User: What is the target, and where does the binder sit on it?

Reply: The target is a KfrA N-terminal DNA-binding domain-containing protein from Candidatus Competibacteraceae. Its site is mostly helical, mixing hydrophobic and charged side chains, and a 64-residue minibinder lays two helices against it.

User: Here is the target sequence: MATHRSHDTGLAPDVAFQLALGVLEASEDLVAHRRPITPHALARQLRARPSGVRPTVPQIQDALAQVQRWRDQLLTRDLLRHRRQLVALCAHIEAEQQRLSEDWVYLTRMLRETDALLHHSLTTPSGPEPLAARATTGDPSALQ

And here is the starting binder: SNEFPKKLVEEAREIASETLSKYKEGKEKGMSEEELQKILDDGMIIIFLIYYTIYYYYEYKNNR

Co-folded model of the target and the binder:
């Protein structure tokens, strides 16, 4: 427990907490854009943020190590709780995907039916014609 | 759109704000450095788990 304290960074505890939070936020942004998480990329992301935090590369490396130490403090109970949350979120995402898939099938069916009607209208010389054209064919049932 | 990660990011920010508020109040009340550090560590563990969930979601989306 005592071998990996963050107070060796030269930062006040709340400033070190805010830097670690910034590292997590910047890491999420890099992953979202399929970019590698490196100290250089993190430094660029943190300097671009309006917060005004401008850490040195060594300070970022220390923050990454501290994030790893917090990860090492996770208890089995925390990991089991997290696993249950992930399973529930995966089930939720799968249900959303299924609903979208069902909507796609319905719309695809409607599109296919519309295309069939359009094909029939465009290729049938006398079928979809106005009622007046039908009446000229001499068909008594069409005159009802 | 990626509304799901945005909701989790907002939750993490709320927990961070609450954690820093508790830290400030504890410091004003004269809590020990050890007790103050525990407040920060407890908050960060929750925030870390939220970001771990977001990272997992992106890994899934990016690999499918």
């Amino acid at each position: 427990m005592a071998t990996h304290r963050s107070h060796d960074t030269g930062l006040a505890p709340d400033v070190a907490f805010q830097l670690a939070l910034g590292v997590l936020e910047a890491s999420e942004d890099l992953v979202a854009h399929r970019r590698p998480i490196t100290p250089h990329a993190l430094a660029r992301q943190l300097r671009a943020r309006p917060s005004g935090v401008r850490p040195t590369v060594p300070q970022i490396q220390d923050a990454l190590a501290q994030v790893q130490r917090w990860r090492d403090q996770l208890l089995t109970r925390d990991l089991l709780r997290h696993r249950r949350q992930l399973v529930a979120l995966c089930a939720h995402i799968e249900a959303e995907q299924q609903r979208l898939s069902e909507d796609w099938v319905y719309l695809t069916r409607m599109l296919r039916e519309t295309d069939a009607l359009l094909h029939h209208s465009l290729t049938t010389p006398s079928g979809p014609e106005p009622l007046a054209a039908r009446a000229t064919t001499g068909d008594p049932s069409a005159l009802q | 759109s990626n509304e799901f990660p945005k909701k989790l990011v907002e939750e993490a920010r709320e927990i961070a704000s609450e954690t820093l508020s508790k830290y400030k109040e504890g410091k004003e009340k004269g809590m020990s450095e050890e007790e103050l550090q525990k407040i920060l560590d407890d908050g960060m563990i929750i925030i870390f788990l939220i970001y771990y969930t977001i990272y997992y979601y992106y890994e899934y989306k990016n690999n499918r």

How are variants judged?

Reply: Each is built from and compared with the reference, the best design so far. All structures and binding effects here are computed, not measured. Changes and bare position numbers refer to the binder, while residues with three-letter names are the target's unless I assign them to the binder.

User: What happens with L40F, Y52D and Y57D?

Reply: Binder Leu40 rests on the target's Pro13 and Phe17, binder Tyr52 meets His82, and position 57 has no steady partner. Predicted affinity is about the same, so the reference stays. In a different pose, the new phenylalanine also reaches Ala16, and binder Asp52 forms a salt bridge with Arg71, perhaps offsetting the lost His82 contact.

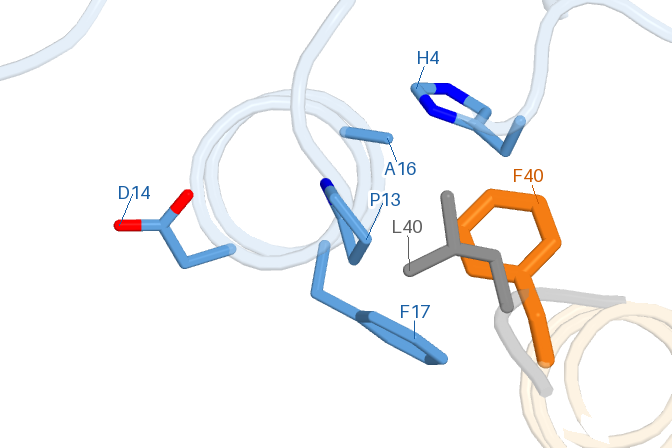
L40F near target Pro13, Ala16 and Phe17, with the old side chain gray, the new one orange and target residues blue. Each close-up shows one of several predicted models, with close polar atoms joined by dashes; only those that persist from model to model count as bonds in the text.

User: What about L20R, L40V and Y56Q?

Reply: Both binder leucines touch Phe17, with 20 also on Gln18 and 40 on Pro13, while the tyrosine meets Leu86. Predicted affinity falls sharply. No reliable pose emerges; possibly a new charge and a shorter side chain spoil the hydrophobic cover over Phe17.

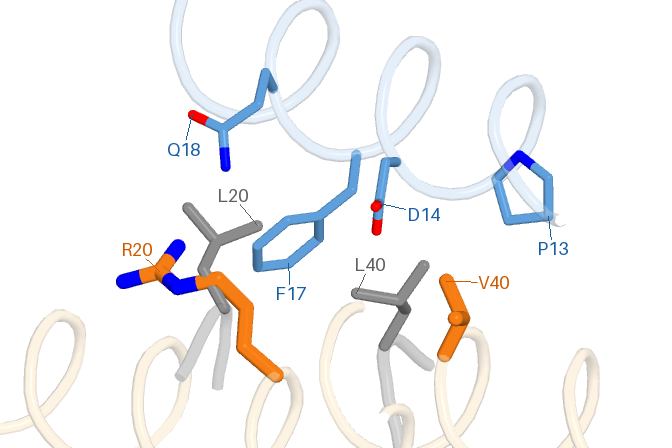
L20R and L40V with target Pro13, Asp14, Phe17 and Gln18.

User: And T53S, Y55F and Y58F?

Reply: Binder Thr53 touches Leu89, position 55 has no steady partner, and binder Tyr58 hydrogen-bonds to Glu28 while lying against Val31 and Ala32. The modelled interaction gets weaker. The serine only grazes the target, and both phenylalanines reach Ile37. Without its hydroxyl, ring 58 leaves Glu28, which may contribute.

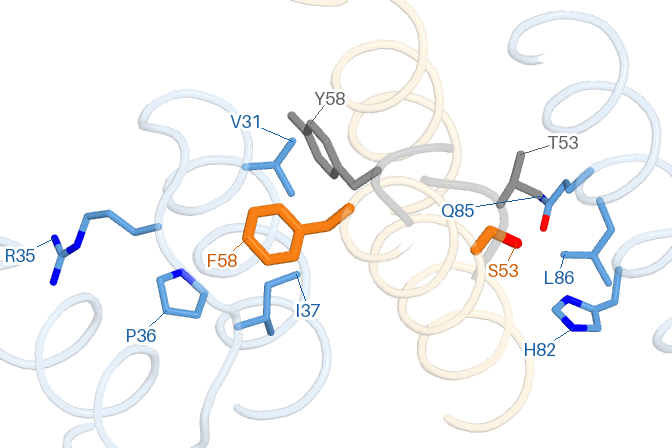
Y58F and T53S with target Val31, Ile37, His82 and Leu86.

User: How do L20A, F48P and Y57F fare?

Reply: The leucine touches Phe17 and Gln18, the phenylalanine Val67 and Arg71, and the tyrosine nothing steadily. This variant is predicted to be severely damaging. It has no dependable placement, plausibly because proline disrupts the binder's second helix and alanine removes packing.

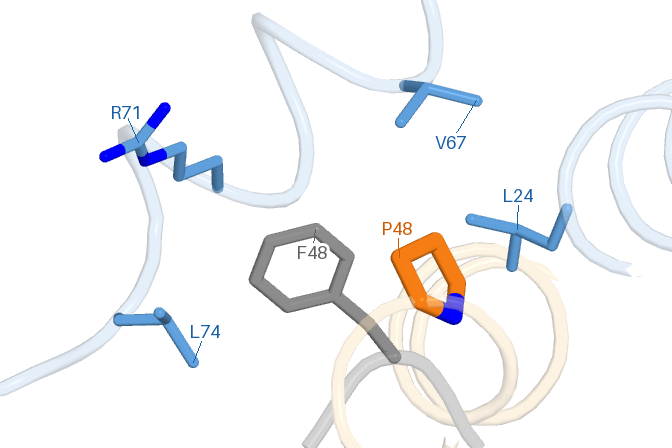
F48P, laid onto the earlier pose, with target Leu24, Val67, Arg71 and Leu74.

User: What do M44Q, I54E and N62A do?

Reply: Binder Met44 nestles among Phe17, Ala20, Leu21 and Trp70. The isoleucine grazes Glu28, and the asparagine hydrogen-bonds with Val31's backbone and Arg34. These changes are predicted to diminish binding. The pose shifts, positions 54 and 62 disengage, and the glutamine bonds to Trp70 but misses Ala20 and Leu21. An amide probably suits this hydrophobic patch poorly.

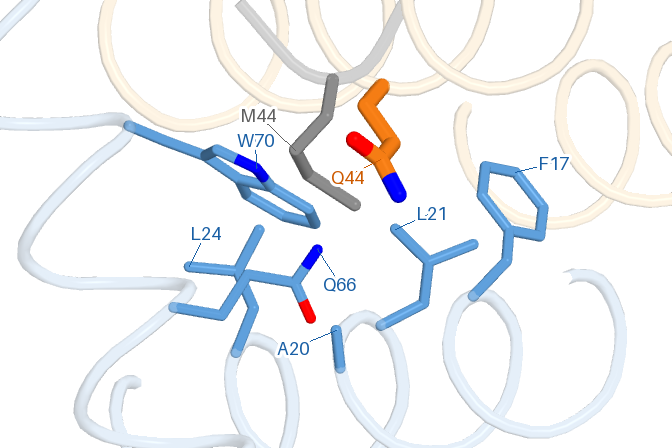
M44Q among target Phe17, Ala20, Leu21 and Trp70.

User: What about D41Y, Y57I and Y58L?

Reply: Binder Asp41 hydrogen-bonds to Trp70 and binder Tyr58 to Glu28, while position 57 is free. Predicted affinity is much lower. In a shifted pose, the new tyrosine merely leans on Trp70, and the leucine finds no partner. Losing both hydrogen bonds is a likely cause.

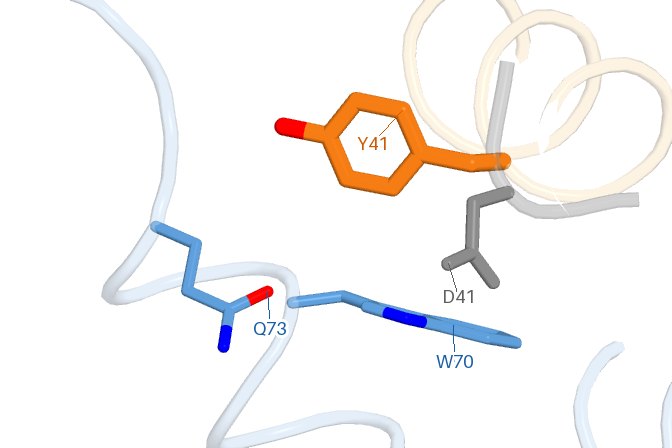
D41Y beside target Trp70 and Gln73.

User: And L40F, M44A and L49Y?

Reply: Position 40 touches Pro13 and Phe17, the methionine spans Phe17 to Trp70, and position 49 meets Leu74 and His82. Predicted affinity falls. Both new rings add contacts, but the alanine keeps only Trp70, and binder Tyr58 loses Glu28. Bulk elsewhere apparently cannot replace methionine's reach.

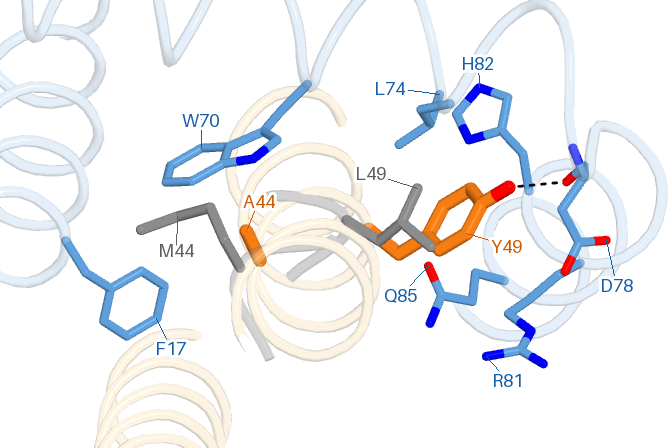
L49Y and M44A with target Phe17, Trp70, Leu74, Asp78 and His82.

User: How about L40Q, I45G and Y58W?

Reply: The leucine lies on Pro13 and Phe17, the isoleucine brushes Trp70 and Leu74, and the tyrosine holds Glu28. Here the modelled interaction gets weaker. The glutamine keeps the leucine's partners, but the pose shifts and the tryptophan trades Glu28 for Arg35, Pro36 and Ile37. Glycine may also loosen the helix.

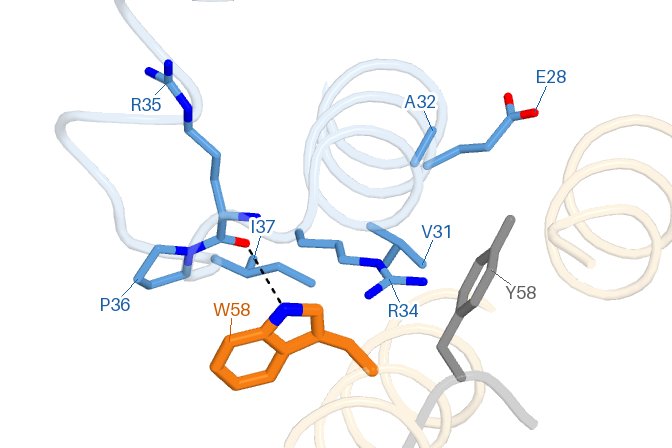
Y58W with target Glu28, Val31, Arg35, Pro36 and Ile37.

User: What comes of E10K, L49K and N62R?

Reply: Position 10 has no steady partner, 49 touches Leu74 and His82, and 62 bonds with Val31 and Arg34. The set is predicted to be tolerated, leaving the reference unchanged. Binder Lys49 keeps Leu74, while the new arginine sits near the like-charged Arg34. Fresh packing against Leu21 and Leu24 in a shifted pose may compensate.

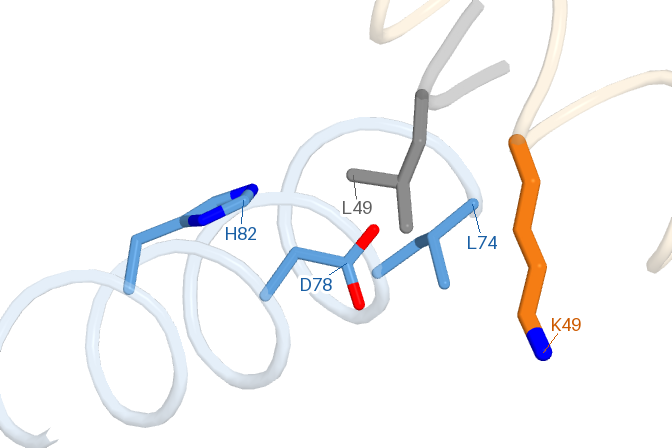
L49K beside target Leu74, Asp78 and His82.

User: And I45F, F48L and N62F?

Reply: Binder Ile45 only brushes Trp70 and Leu74, binder Phe48 touches Val67 and Arg71, and the asparagine bonds with Val31 and Arg34. Predicted affinity rises, and this variant becomes the reference. Ring 45 settles against Trp70, Gln73 and Leu74, the leucine fits among Leu24, Trp70 and Arg71, and ring 62 rests on Arg34. A closer fit around Trp70 is a plausible reason, though no change is isolated.

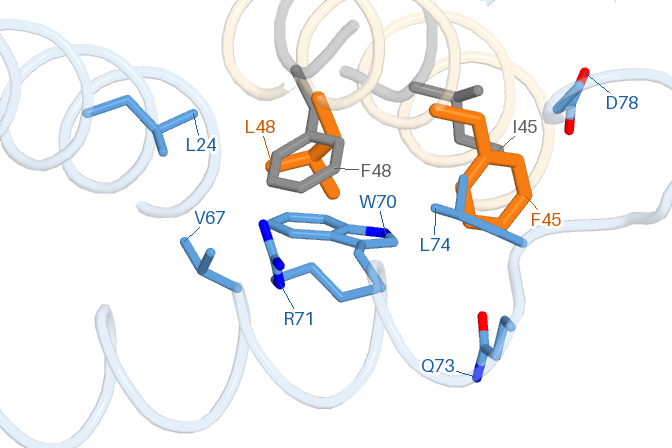
F48L and I45F with target Leu24, Trp70, Arg71, Gln73 and Leu74.

User: From there, what about L49R, Y52K and Y55F?

Reply: In this reference, position 49 touches Leu74, Asp78 and His82, 52 meets His82, and 55 meets Val31. Together the changes are predicted to boost binding, and all carry forward into a new reference. The arginine keeps Leu74 and forms a salt bridge with Asp78, the phenylalanine covers Ser27, Glu28 and Val31, and the lysine is free. The charge pair and broader packing probably outweigh losing His82.

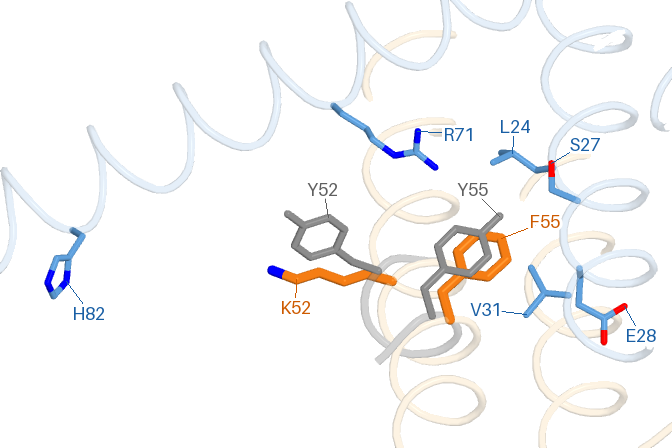
Y55F and Y52K with target Ser27, Glu28, Val31 and His82.

User: What do L48F, Y58F and F62S do?

Reply: Binder Leu48 contacts Leu24, Trp70 and Arg71, the tyrosine holds Glu28, Val31 and Ala32, and ring 62 lies on Arg34. The modelled interaction gets far weaker. Ring 48 exchanges Trp70 for Leu74, and positions 58 and 62 both let go, suggesting that this end of the helix loses its anchor.

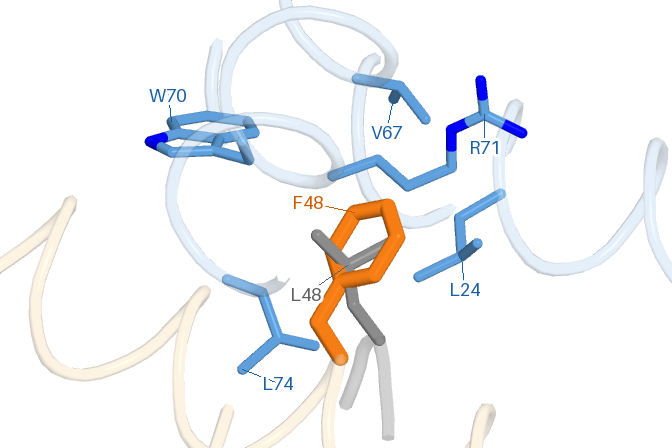
L48F among target Leu24, Trp70, Arg71 and Leu74.

User: How do S1A, Y23K and F45K fare?

Reply: The serine is free, the tyrosine touches Pro13 and Asp14, and the phenylalanine covers Trp70, Gln73, Leu74 and Arg77. Predicted affinity is lower. Binder Lys23 pairs with Asp14, but binder Lys45 has no steady contact, and salt bridges to Arg77 and Asp78 disappear. Losing the ring's packing likely matters.

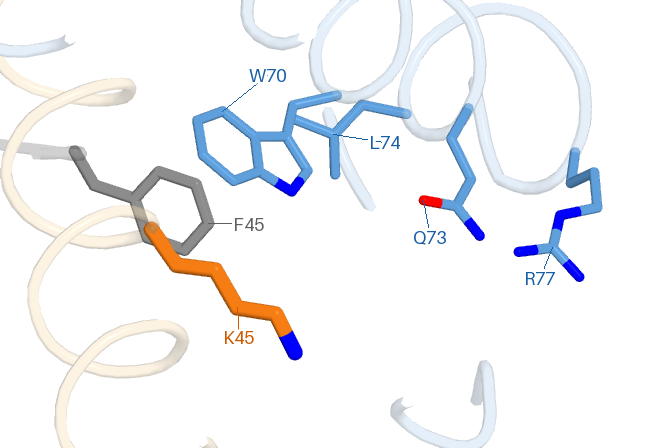
F45K with target Trp70, Gln73, Leu74 and Arg77.

User: What about Y23F, L48F and Y58F?

Reply: Binder Tyr23 lies on Pro13 and Asp14, the leucine sits by Leu24, Trp70 and Arg71, and binder Tyr58 bonds to Glu28. The combination is predicted to diminish binding. All three keep their packing partners, and ring 48 adds Val67 and Leu74. The Glu28 hydrogen bond and binder Asp42's salt bridge to Arg77 are gone, however, which may outweigh that gain.

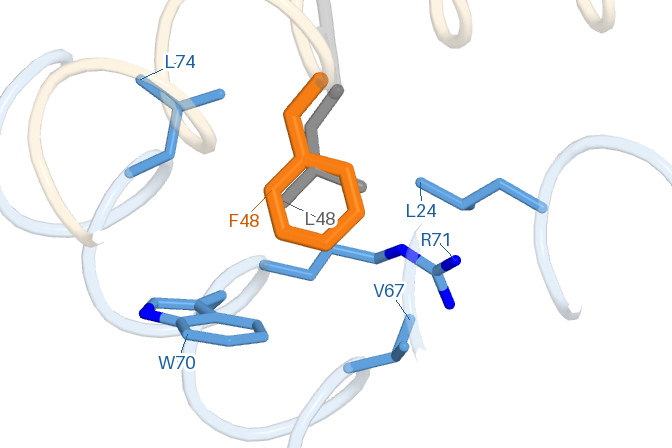
L48F among target Leu24, Val67, Trp70, Arg71 and Leu74.

User: And A16G, E34D and Y51N?

Reply: The alanine touches Phe17 and Leu21, the glutamate is free, and the tyrosine lies on Leu24 and Glu25. Predicted affinity holds roughly steady, and the reference stays. The glycine only skims its neighbours, but the asparagine hydrogen-bonds to Glu28 and Arg71, perhaps balancing the lost packing.

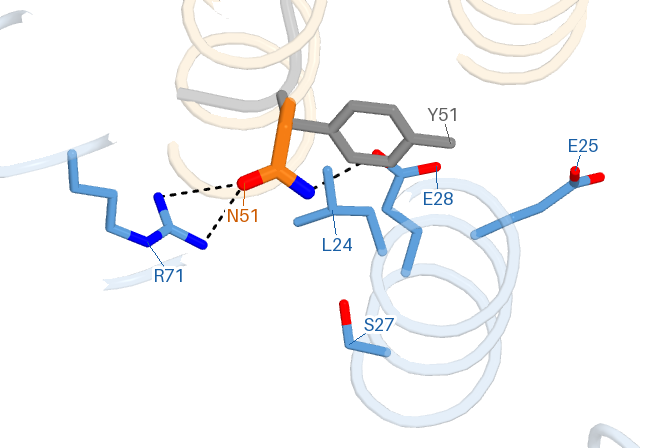
Y51N with target Leu24, Glu25, Glu28 and Arg71.

User: What happens with E34K, F45K and Y56D?

Reply: Only the phenylalanine has steady partners: Trp70, Gln73, Leu74 and Arg77. Predicted affinity falls. Binder Lys45 just grazes Leu74, the aspartate brushes His82, and the Arg77 salt bridge breaks. A flexible, positive side chain is probably a poor substitute for a ring beside Arg77.

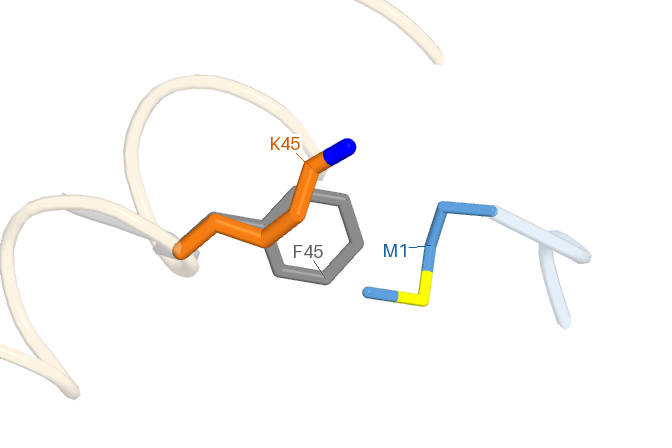
F45K, with the old binder laid onto the new pose and target Met1 drawn.

User: How about F45Y, L48E and R49I?

Reply: The phenylalanine and leucine both lie against Trp70, while the arginine touches Leu74 and pairs with Asp78. The modelled interaction gets much weaker. In a shifted pose, the tyrosine and glutamate hydrogen-bond to the target's backbone, and the isoleucine meets Arg81 and His82. Placing a charge against Trp70 and Leu74 while giving up the Asp78 pairing is likely costly.

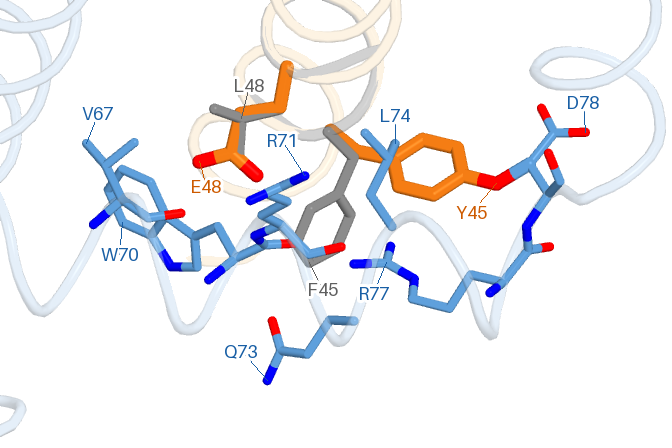
F45Y and L48E, with the old binder laid onto the new pose, near target Trp70, Arg71, Leu74, Arg77 and Asp78.

User: What do Q37N, M44V and Y58W do?

Reply: The glutamine skims Pro13 and Trp70, the methionine touches Phe17 and Trp70, and the tyrosine holds Glu28, Val31 and Ala32. This set is predicted to be very damaging. The valine keeps both partners, but the pose shifts and positions 37 and 58 disengage. Losing the tyrosine's grip may matter, as may valine's poorer fit to a helix.

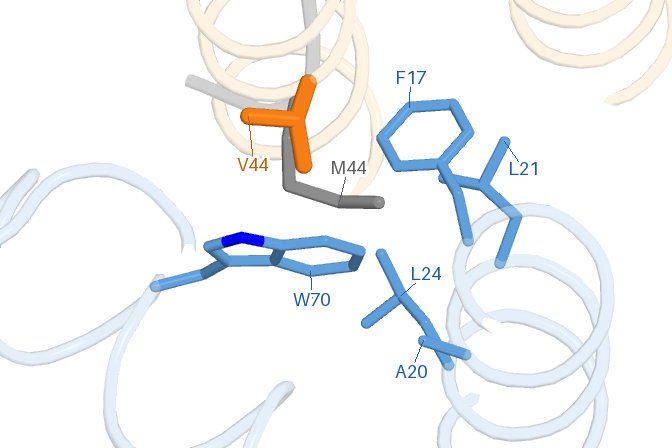
M44V among target Phe17, Ala20, Leu21 and Trp70.

User: And S21A, F45I and L48F?

Reply: The serine is free, the phenylalanine covers Trp70, Gln73, Leu74 and Arg77, and the leucine meets Leu24, Trp70 and Arg71. Predicted affinity is lower. Ring 48 adds Val67 and Leu74, but the isoleucine misses Trp70 and Gln73, suggesting that a ring serves better at 45 than at 48.

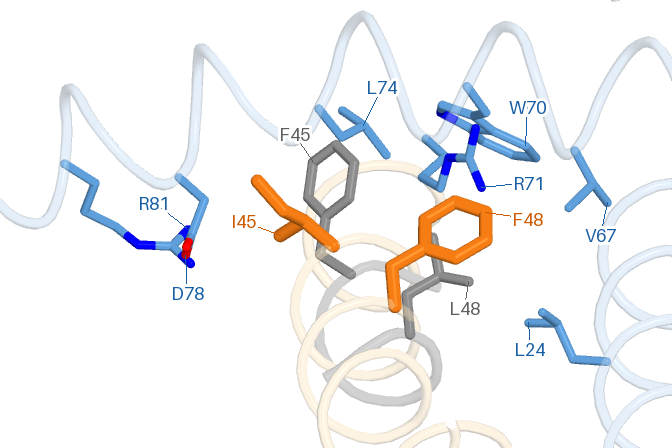
L48F and F45I with target Leu24, Val67, Trp70, Arg71 and Leu74.

User: Which design is best overall?

Reply: The one carrying I45F, F48L, L49R, Y52K, Y55F and N62F. Its predicted affinity is far higher than the starting binder's, and its interface is modelled with confidence.

Its sequence is: SNEFPKKLVEEAREIASETLSKYKEGKEKGMSEEELQKILDDGMFIILRIYKTIFYYYEYKFNR

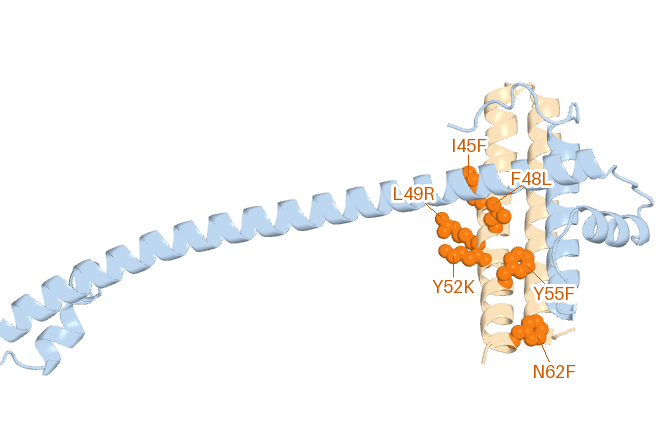
The final complex, with the target pale blue, the binder pale orange and side chains that differ from the start as orange spheres.

User: What does this target want from a binder?

Reply: The predictions favor hydrophobic cover over Phe17, Leu21, Leu24, Trp70 and Leu74, supplied by binder Leu20, Leu40, Met44, Phe45, Ile47 and Leu48. Farther along, they favor phenylalanines at 55 and 62, against Val31 and Arg34, and a tyrosine at 58 whose hydroxyl can reach Glu28. Around the rim, binder Arg13, Asp42 and Arg49 pair with the target's Glu25, Arg77 and Asp78, and binder Asp41 hydrogen-bonds to Trp70.

Because the changes come in groups, single effects remain inferences. Still, the predictions argue against replacing the tyrosine at 58, putting short or polar side chains at 44, placing charges at 20, 45 or 48, and introducing proline into the second helix.